Client: How does a small helical binder grip a surface of leucines, isoleucines and valines with charged residues around its edges? My target is the bacterial large ribosomal subunit protein uL10.

Target sequence: MNKEEKNIIIEELASNLQQYQYVYVTDSSKLTANSNNDLRKLLHKNGVKMQVIKNKFVHQALSRTDIEWGELKDTLVGTTALLFASNPKAPAIAIKEFRKKSDRPLLKGAYIDSGIFIGDDQLGTLVDLKTKEELVGEIIGLLRSPAINVISGLKSAGTTIAGLVKTLAEREN

Starting minibinder: DRERLIEEYEDAIRRARELAEELERVLRRLLDPDGSKSIADYEEAYRLARRINEYARDAERIMEELDRLD

Consultant: It has to cover greasy side chains without stranding charges away from water. Here two binder helices lie against a largely helical site. Binder residues run from 1 to 70, and every residue we discuss above 100 is the target's. All structures and outcomes are computed, with no experiment behind them.

Client: The first round pairs Ile13Ala with Asp34Tyr. What happens?

Consultant: The modelled interface improves, and both are kept. Position 13, in the first helix, gives up its contact with Val150, while loop position 34 has no lasting target contact before or after. Elsewhere, Leu23 reaches Leu143 and a hydrogen bond to Arg171 passes from Tyr42 to the Leu31 backbone. The contacts offer no clear explanation, and neither substitution can be credited alone.

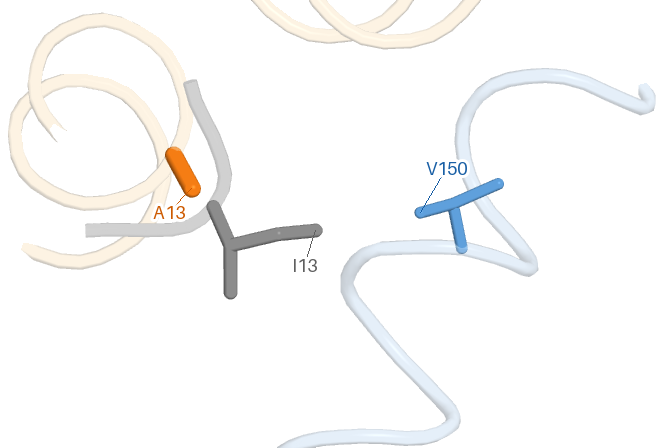
Ile13Ala beside target Val150, with the old side chain gray, the new one orange and target residues blue. Each close-up shows one of several predicted models, with close polar atoms joined by dashes; some don't hold up in repeat predictions, and the text doesn't count them.

Client: What about Leu31His?

Consultant: It ranks about the same and is not kept. Like leucine, histidine lies against Leu164, Thr167 and Leu168, and it adds a hydrogen bond to the Leu164 backbone. This end of the first helix seems to tolerate some polarity.

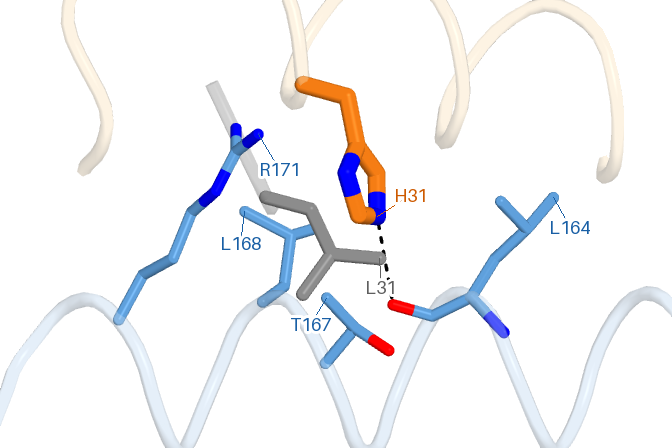
Leu31His with target Leu164, Thr167, Leu168 and Arg171.

Client: And Tyr46His with Asn53His, in the second helix?

Consultant: The pair is level by the score, so both are dropped. His46 retains Leu135 and Ile139 and hydrogen-bonds to Glu138, but loses Leu142. His53 keeps the bond to Ser145 while losing the one to the Leu142 backbone. Gains and losses may cancel.

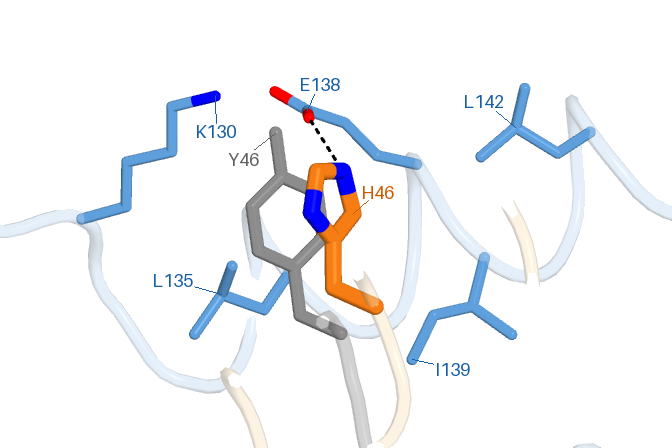
Tyr46His with target Leu135, Glu138, Ile139 and Leu142.

Client: How does Ala40Lys fare?

Consultant: It is predicted to bind more tightly and joins the best design so far. Alanine only grazes Gly115, whereas lysine rests against Phe117 and hydrogen-bonds to the Ile116 backbone. A long carbon chain with a polar tip probably suits this strand, which offers both a ring and an accessible backbone.

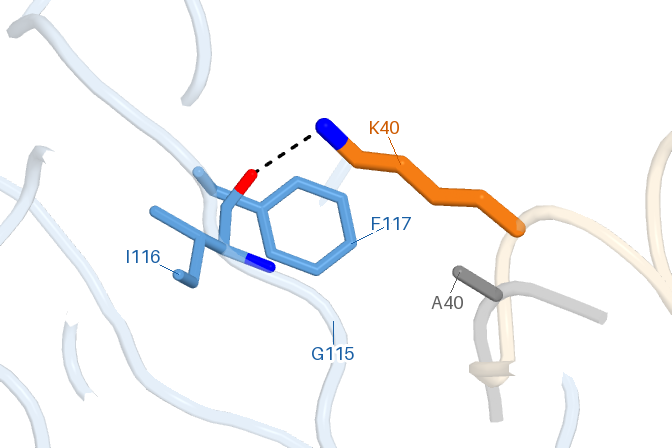
Ala40Lys with target Gly115, Ile116 and Phe117.

Client: What does Ile39Ser do next door?

Consultant: The design ranks far lower, so isoleucine stays. Ile39 nestles among Phe117, Lys132 and Leu135, and its backbone bonds to that of Asp113. Serine still touches Asp113 and bonds to the Ile112 backbone, but abandons the other three. A hydrogen bond apparently cannot replace that nonpolar bulk.

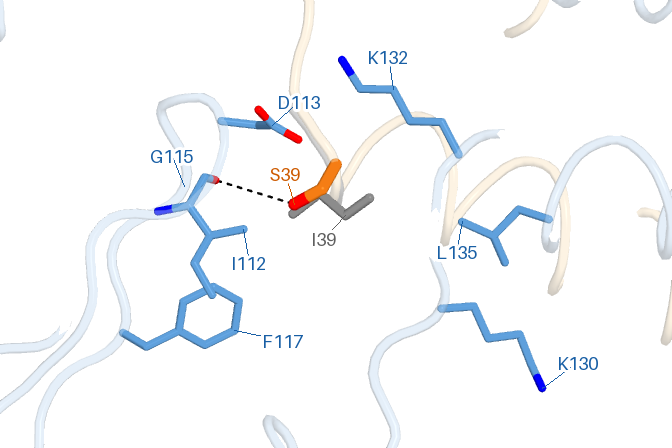
Ile39Ser with target Ile112, Asp113, Phe117, Lys132 and Leu135.

Client: And Glu43Met?

Consultant: It is superior by the score and is carried forward. Glutamate lies against Leu135, while methionine reaches Phe117 and Leu129, and nearby Tyr46 picks up Lys130. A flexible, uncharged chain plausibly fits these greasy neighbours better than a carboxylate does.

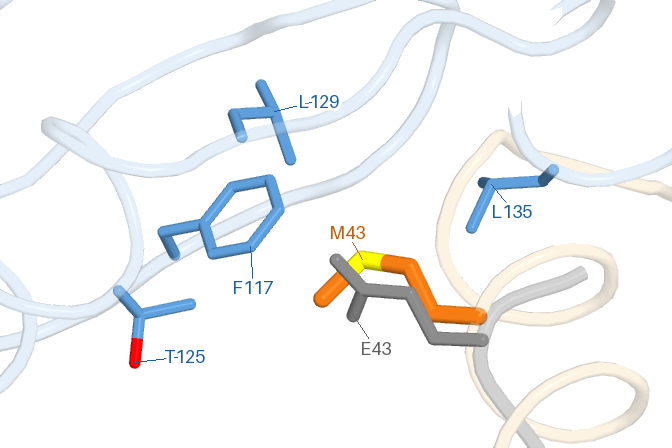
Glu43Met with target Phe117, Thr125, Leu129 and Leu135.

Client: What if Glu60Arg reverses a charge further along that helix?

Consultant: The ranking hardly moves, and Glu60 remains. Both side chains touch Ala147 and Val150. Those partners are uncharged, so the carbon stem probably matters more than the sign at its tip.

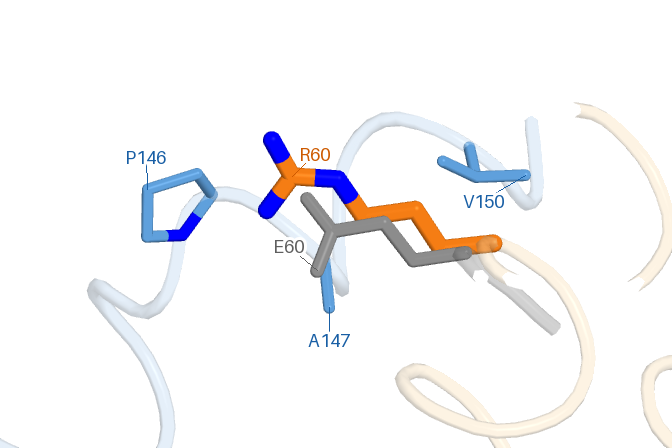
Glu60Arg with target Pro146, Ala147 and Val150.

Client: Back in the first helix, what comes of Glu24His?

Consultant: Predicted binding is essentially unchanged, so it is set aside. Glutamate skims Thr160, Ile161 and Leu164. Histidine settles against Leu164, but Arg28 loses that same contact, which looks like an even trade.

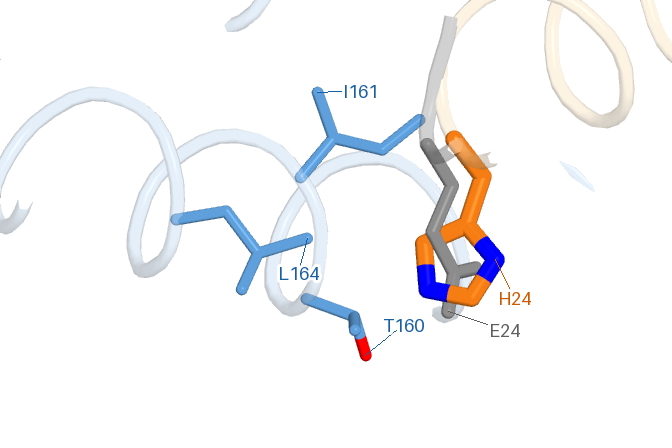
Glu24His with target Thr160, Ile161 and Leu164.

Client: How about two aromatics, Leu27Tyr and Met43Phe?

Consultant: The modelled interface deteriorates sharply, and neither is kept. Tyr27 holds Leu164 and Val165 but exchanges Ile161 for Ile139 and Leu168. Phe43 loses methionine's contacts with Phe117 and Leu129, only brushing Thr125 and Leu135, and the backbone bond between Ile39 and Asp113 disappears. Rigid rings may fit poorly here, though either substitution could be responsible.

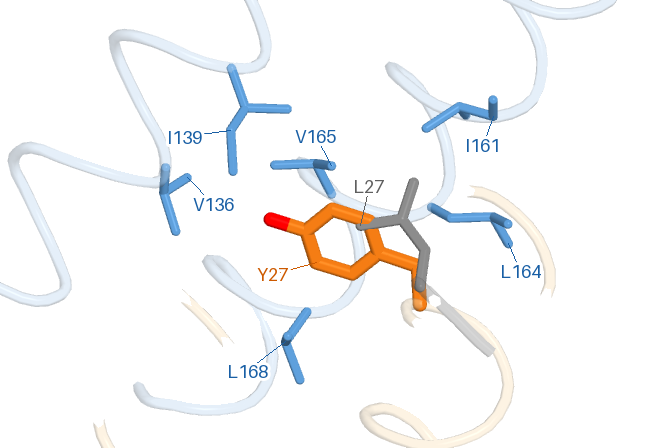
Leu27Tyr with target Ile139, Ile161, Leu164, Val165 and Leu168.

Client: What does Ala45Ile give?

Consultant: It ties with the best design so far, which stands. Isoleucine turns a glancing contact with Ile139 into a firm one, but Leu23 loses Leu143 and Tyr9 loses its bond to the Ser152 backbone. Shifts elsewhere may offset the local gain.

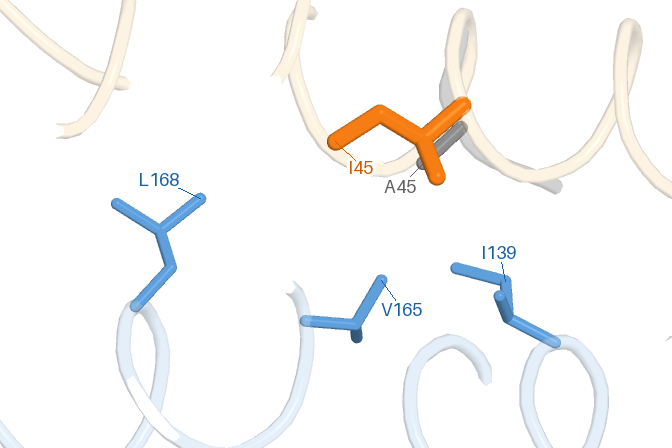
Ala45Ile with target Ile139, Val165 and Leu168.

Client: And Ala56Asp together with Arg57Phe?

Consultant: That design is predicted to bind more weakly and is discarded. Asp56 keeps alanine's contacts with Ala147 and Ile148, adds Ile151, and bonds to the backbone of Ile148 and Asn149. Phe57 loses arginine's faint touch on Ala147, and Asn53 loses its hydrogen bonds to the target. Placing a carboxylate among nonpolar residues may cost more than its bonds repay, but the substitutions are not separated.

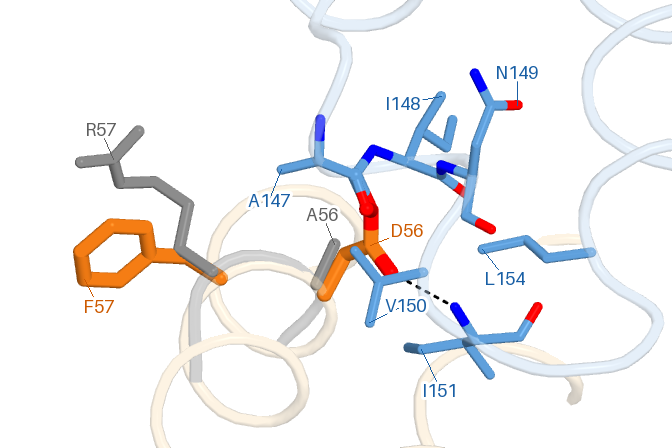
Ala56Asp and Arg57Phe with target Ala147, Ile148, Asn149 and Ile151.

Client: What about Asn53Ala combined with Glu60Arg?

Consultant: The pair ranks neither higher nor lower and is not adopted. Ala53 still touches Leu142 but cannot make asparagine's bonds to the Leu142 backbone and Ser145. Arg60 again meets Ala147 and Val150. Since Glu60Arg alone is neutral, those hydrogen bonds appear dispensable.

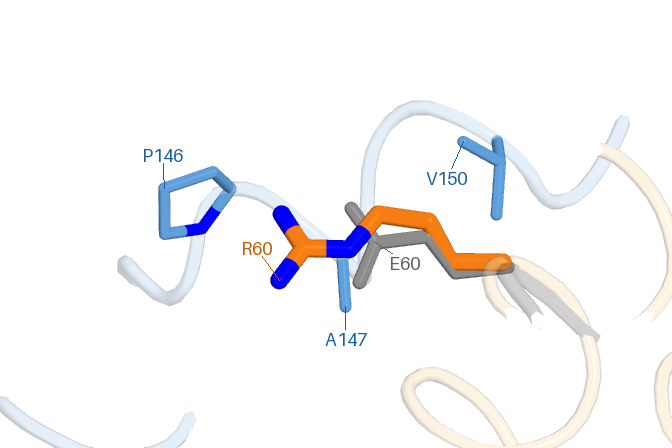
Glu60Arg with target Pro146, Ala147 and Val150.

Client: Does Arg57Lys change anything?

Consultant: The modelled interface holds steady, and arginine stays. Both residues are positive and scarcely reach Ala147, so the target probably has little means of telling them apart.

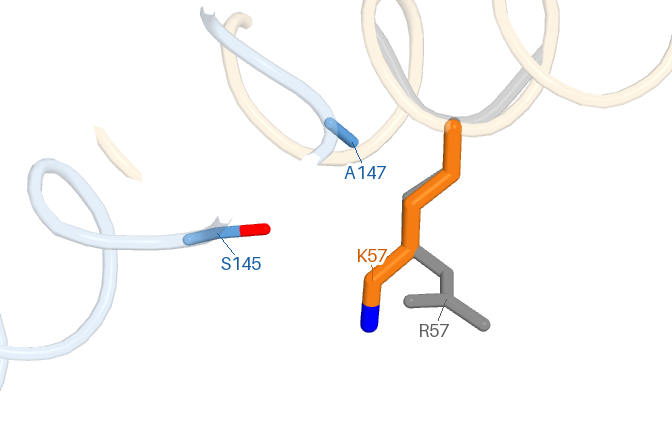
Arg57Lys with target Ser145 and Ala147.

Client: What happens with Tyr42Glu?

Consultant: It is far inferior by the score and is rejected. From the second helix, tyrosine spans Lys132, Leu135, Val136 and Leu168 and hydrogen-bonds to Glu172. Glutamate merely grazes Lys132 and Leu135. Losing the ring probably uncovers a nonpolar patch, and the nearby positive lysine does not make up for it.

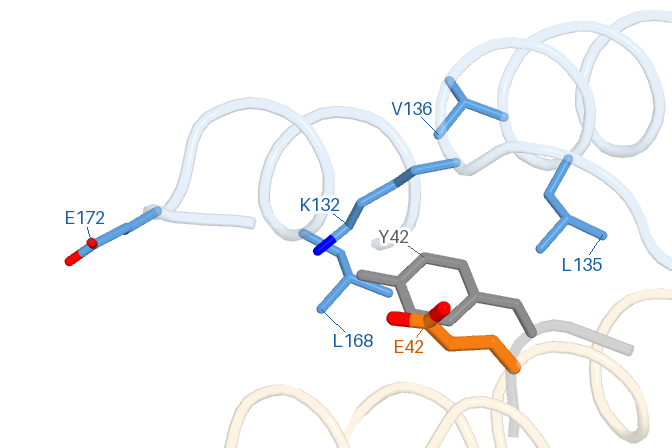
Tyr42Glu with target Lys132, Leu135, Val136, Leu168 and Glu172.

Client: And Leu27Val?

Consultant: Predicted binding stays about level, and leucine is retained. Valine keeps Leu164 and Val165 but lets go of Ile161, which Glu24 now touches. A smaller aliphatic side chain seems sufficient here.

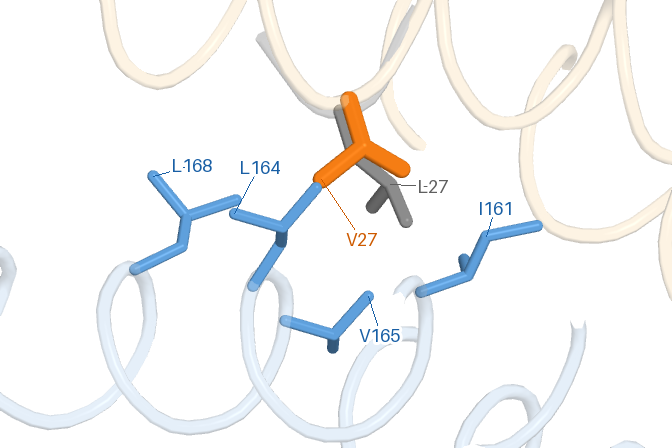
Leu27Val with target Ile161, Leu164, Val165 and Leu168.

Client: How do Arg28Tyr and Ile39Glu fare together?

Consultant: The design is predicted to bind much more weakly, so both are dropped. Tyr28 meets Leu164 just as arginine does. Glu39 loses Phe117, Lys132, Leu135 and the backbone bond, leaving only a faint contact with the like-charged Asp113. The serine result makes position 39 the likelier cause, although this round does not isolate it.

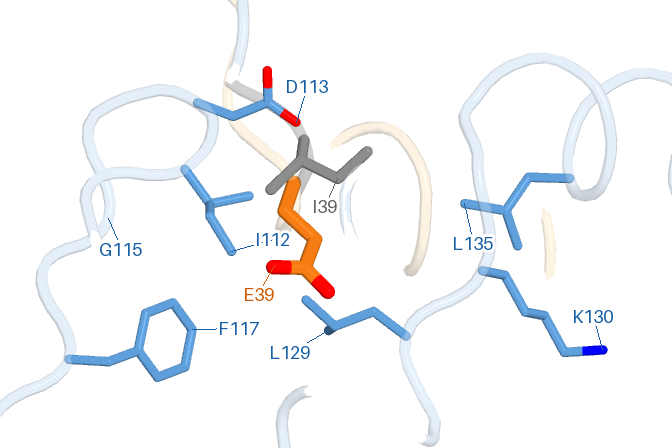
Ile39Glu with target Asp113, Phe117 and Leu135.

Client: And Tyr42Ile with Ile52Leu?

Consultant: The design ranks lower, and neither is kept. Leu52 firms up a marginal contact with Leu154. Ile42 holds Lys132 and Leu135 but misses Val136, Leu168 and Glu172. The drop is milder than with glutamate, suggesting that nonpolar character helps but tyrosine's reach also matters, though Ile52Leu clouds the comparison.

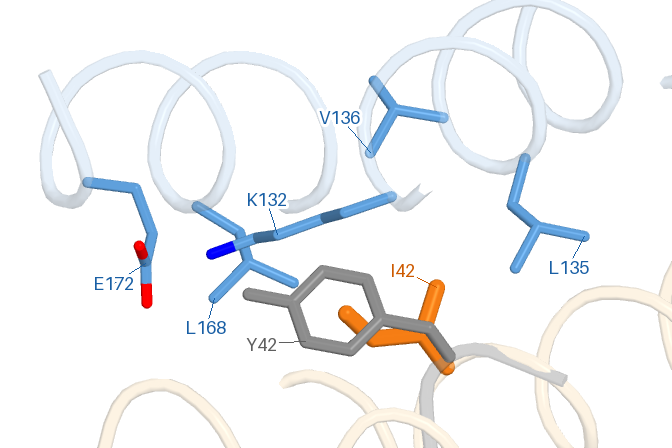
Tyr42Ile with target Lys132, Leu135, Val136, Leu168 and Glu172.

Client: Which design comes out best overall?

Consultant: The one carrying Ile13Ala, Asp34Tyr, Ala40Lys and Glu43Met. It ranks far higher than the start, and its interface is predicted with confidence.

Final sequence: DRERLIEEYEDAARRARELAEELERVLRRLLDPYGSKSIKDYMEAYRLARRINEYARDAERIMEELDRLD

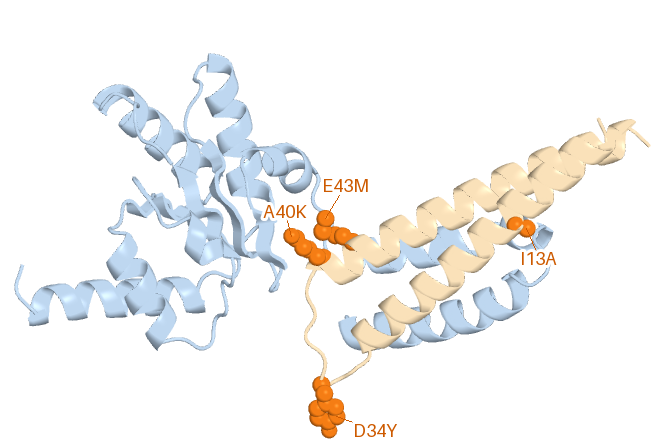
The final complex, with the target pale blue, the binder pale orange and side chains that differ from the start as orange spheres.

Client: So what does this target want from a binder?

Consultant: The predictions favor close nonpolar coverage from the start of the second helix. Position 39 wants a hydrophobe such as isoleucine against Phe117 and Leu135, and position 42 a tyrosine stretching from Leu135 to Leu168 and Glu172. Lysine at 40 suits Phe117 and the Ile116 backbone, while flexible methionine at 43 suits Phe117 and Leu129.

Leu23, Leu27, Leu30 and Leu31 cover the target helix from Ile161 to Leu168, and Tyr46 and Ala49 cover Ile139 and Leu142. Valine at 27 and histidine at 31 are tolerated, and the substitutions at 24, 45, 53 and 60 make little difference, as does lysine at 57.

The predictions argue against small polar or acidic residues at 39 and against giving up the ring at 42. With less certainty, since they come in pairs, they also disfavor aromatics at 27 and 43 together, and aspartate at 56 with phenylalanine at 57. An extra hydrogen bond is unlikely to pay if it costs nonpolar contact.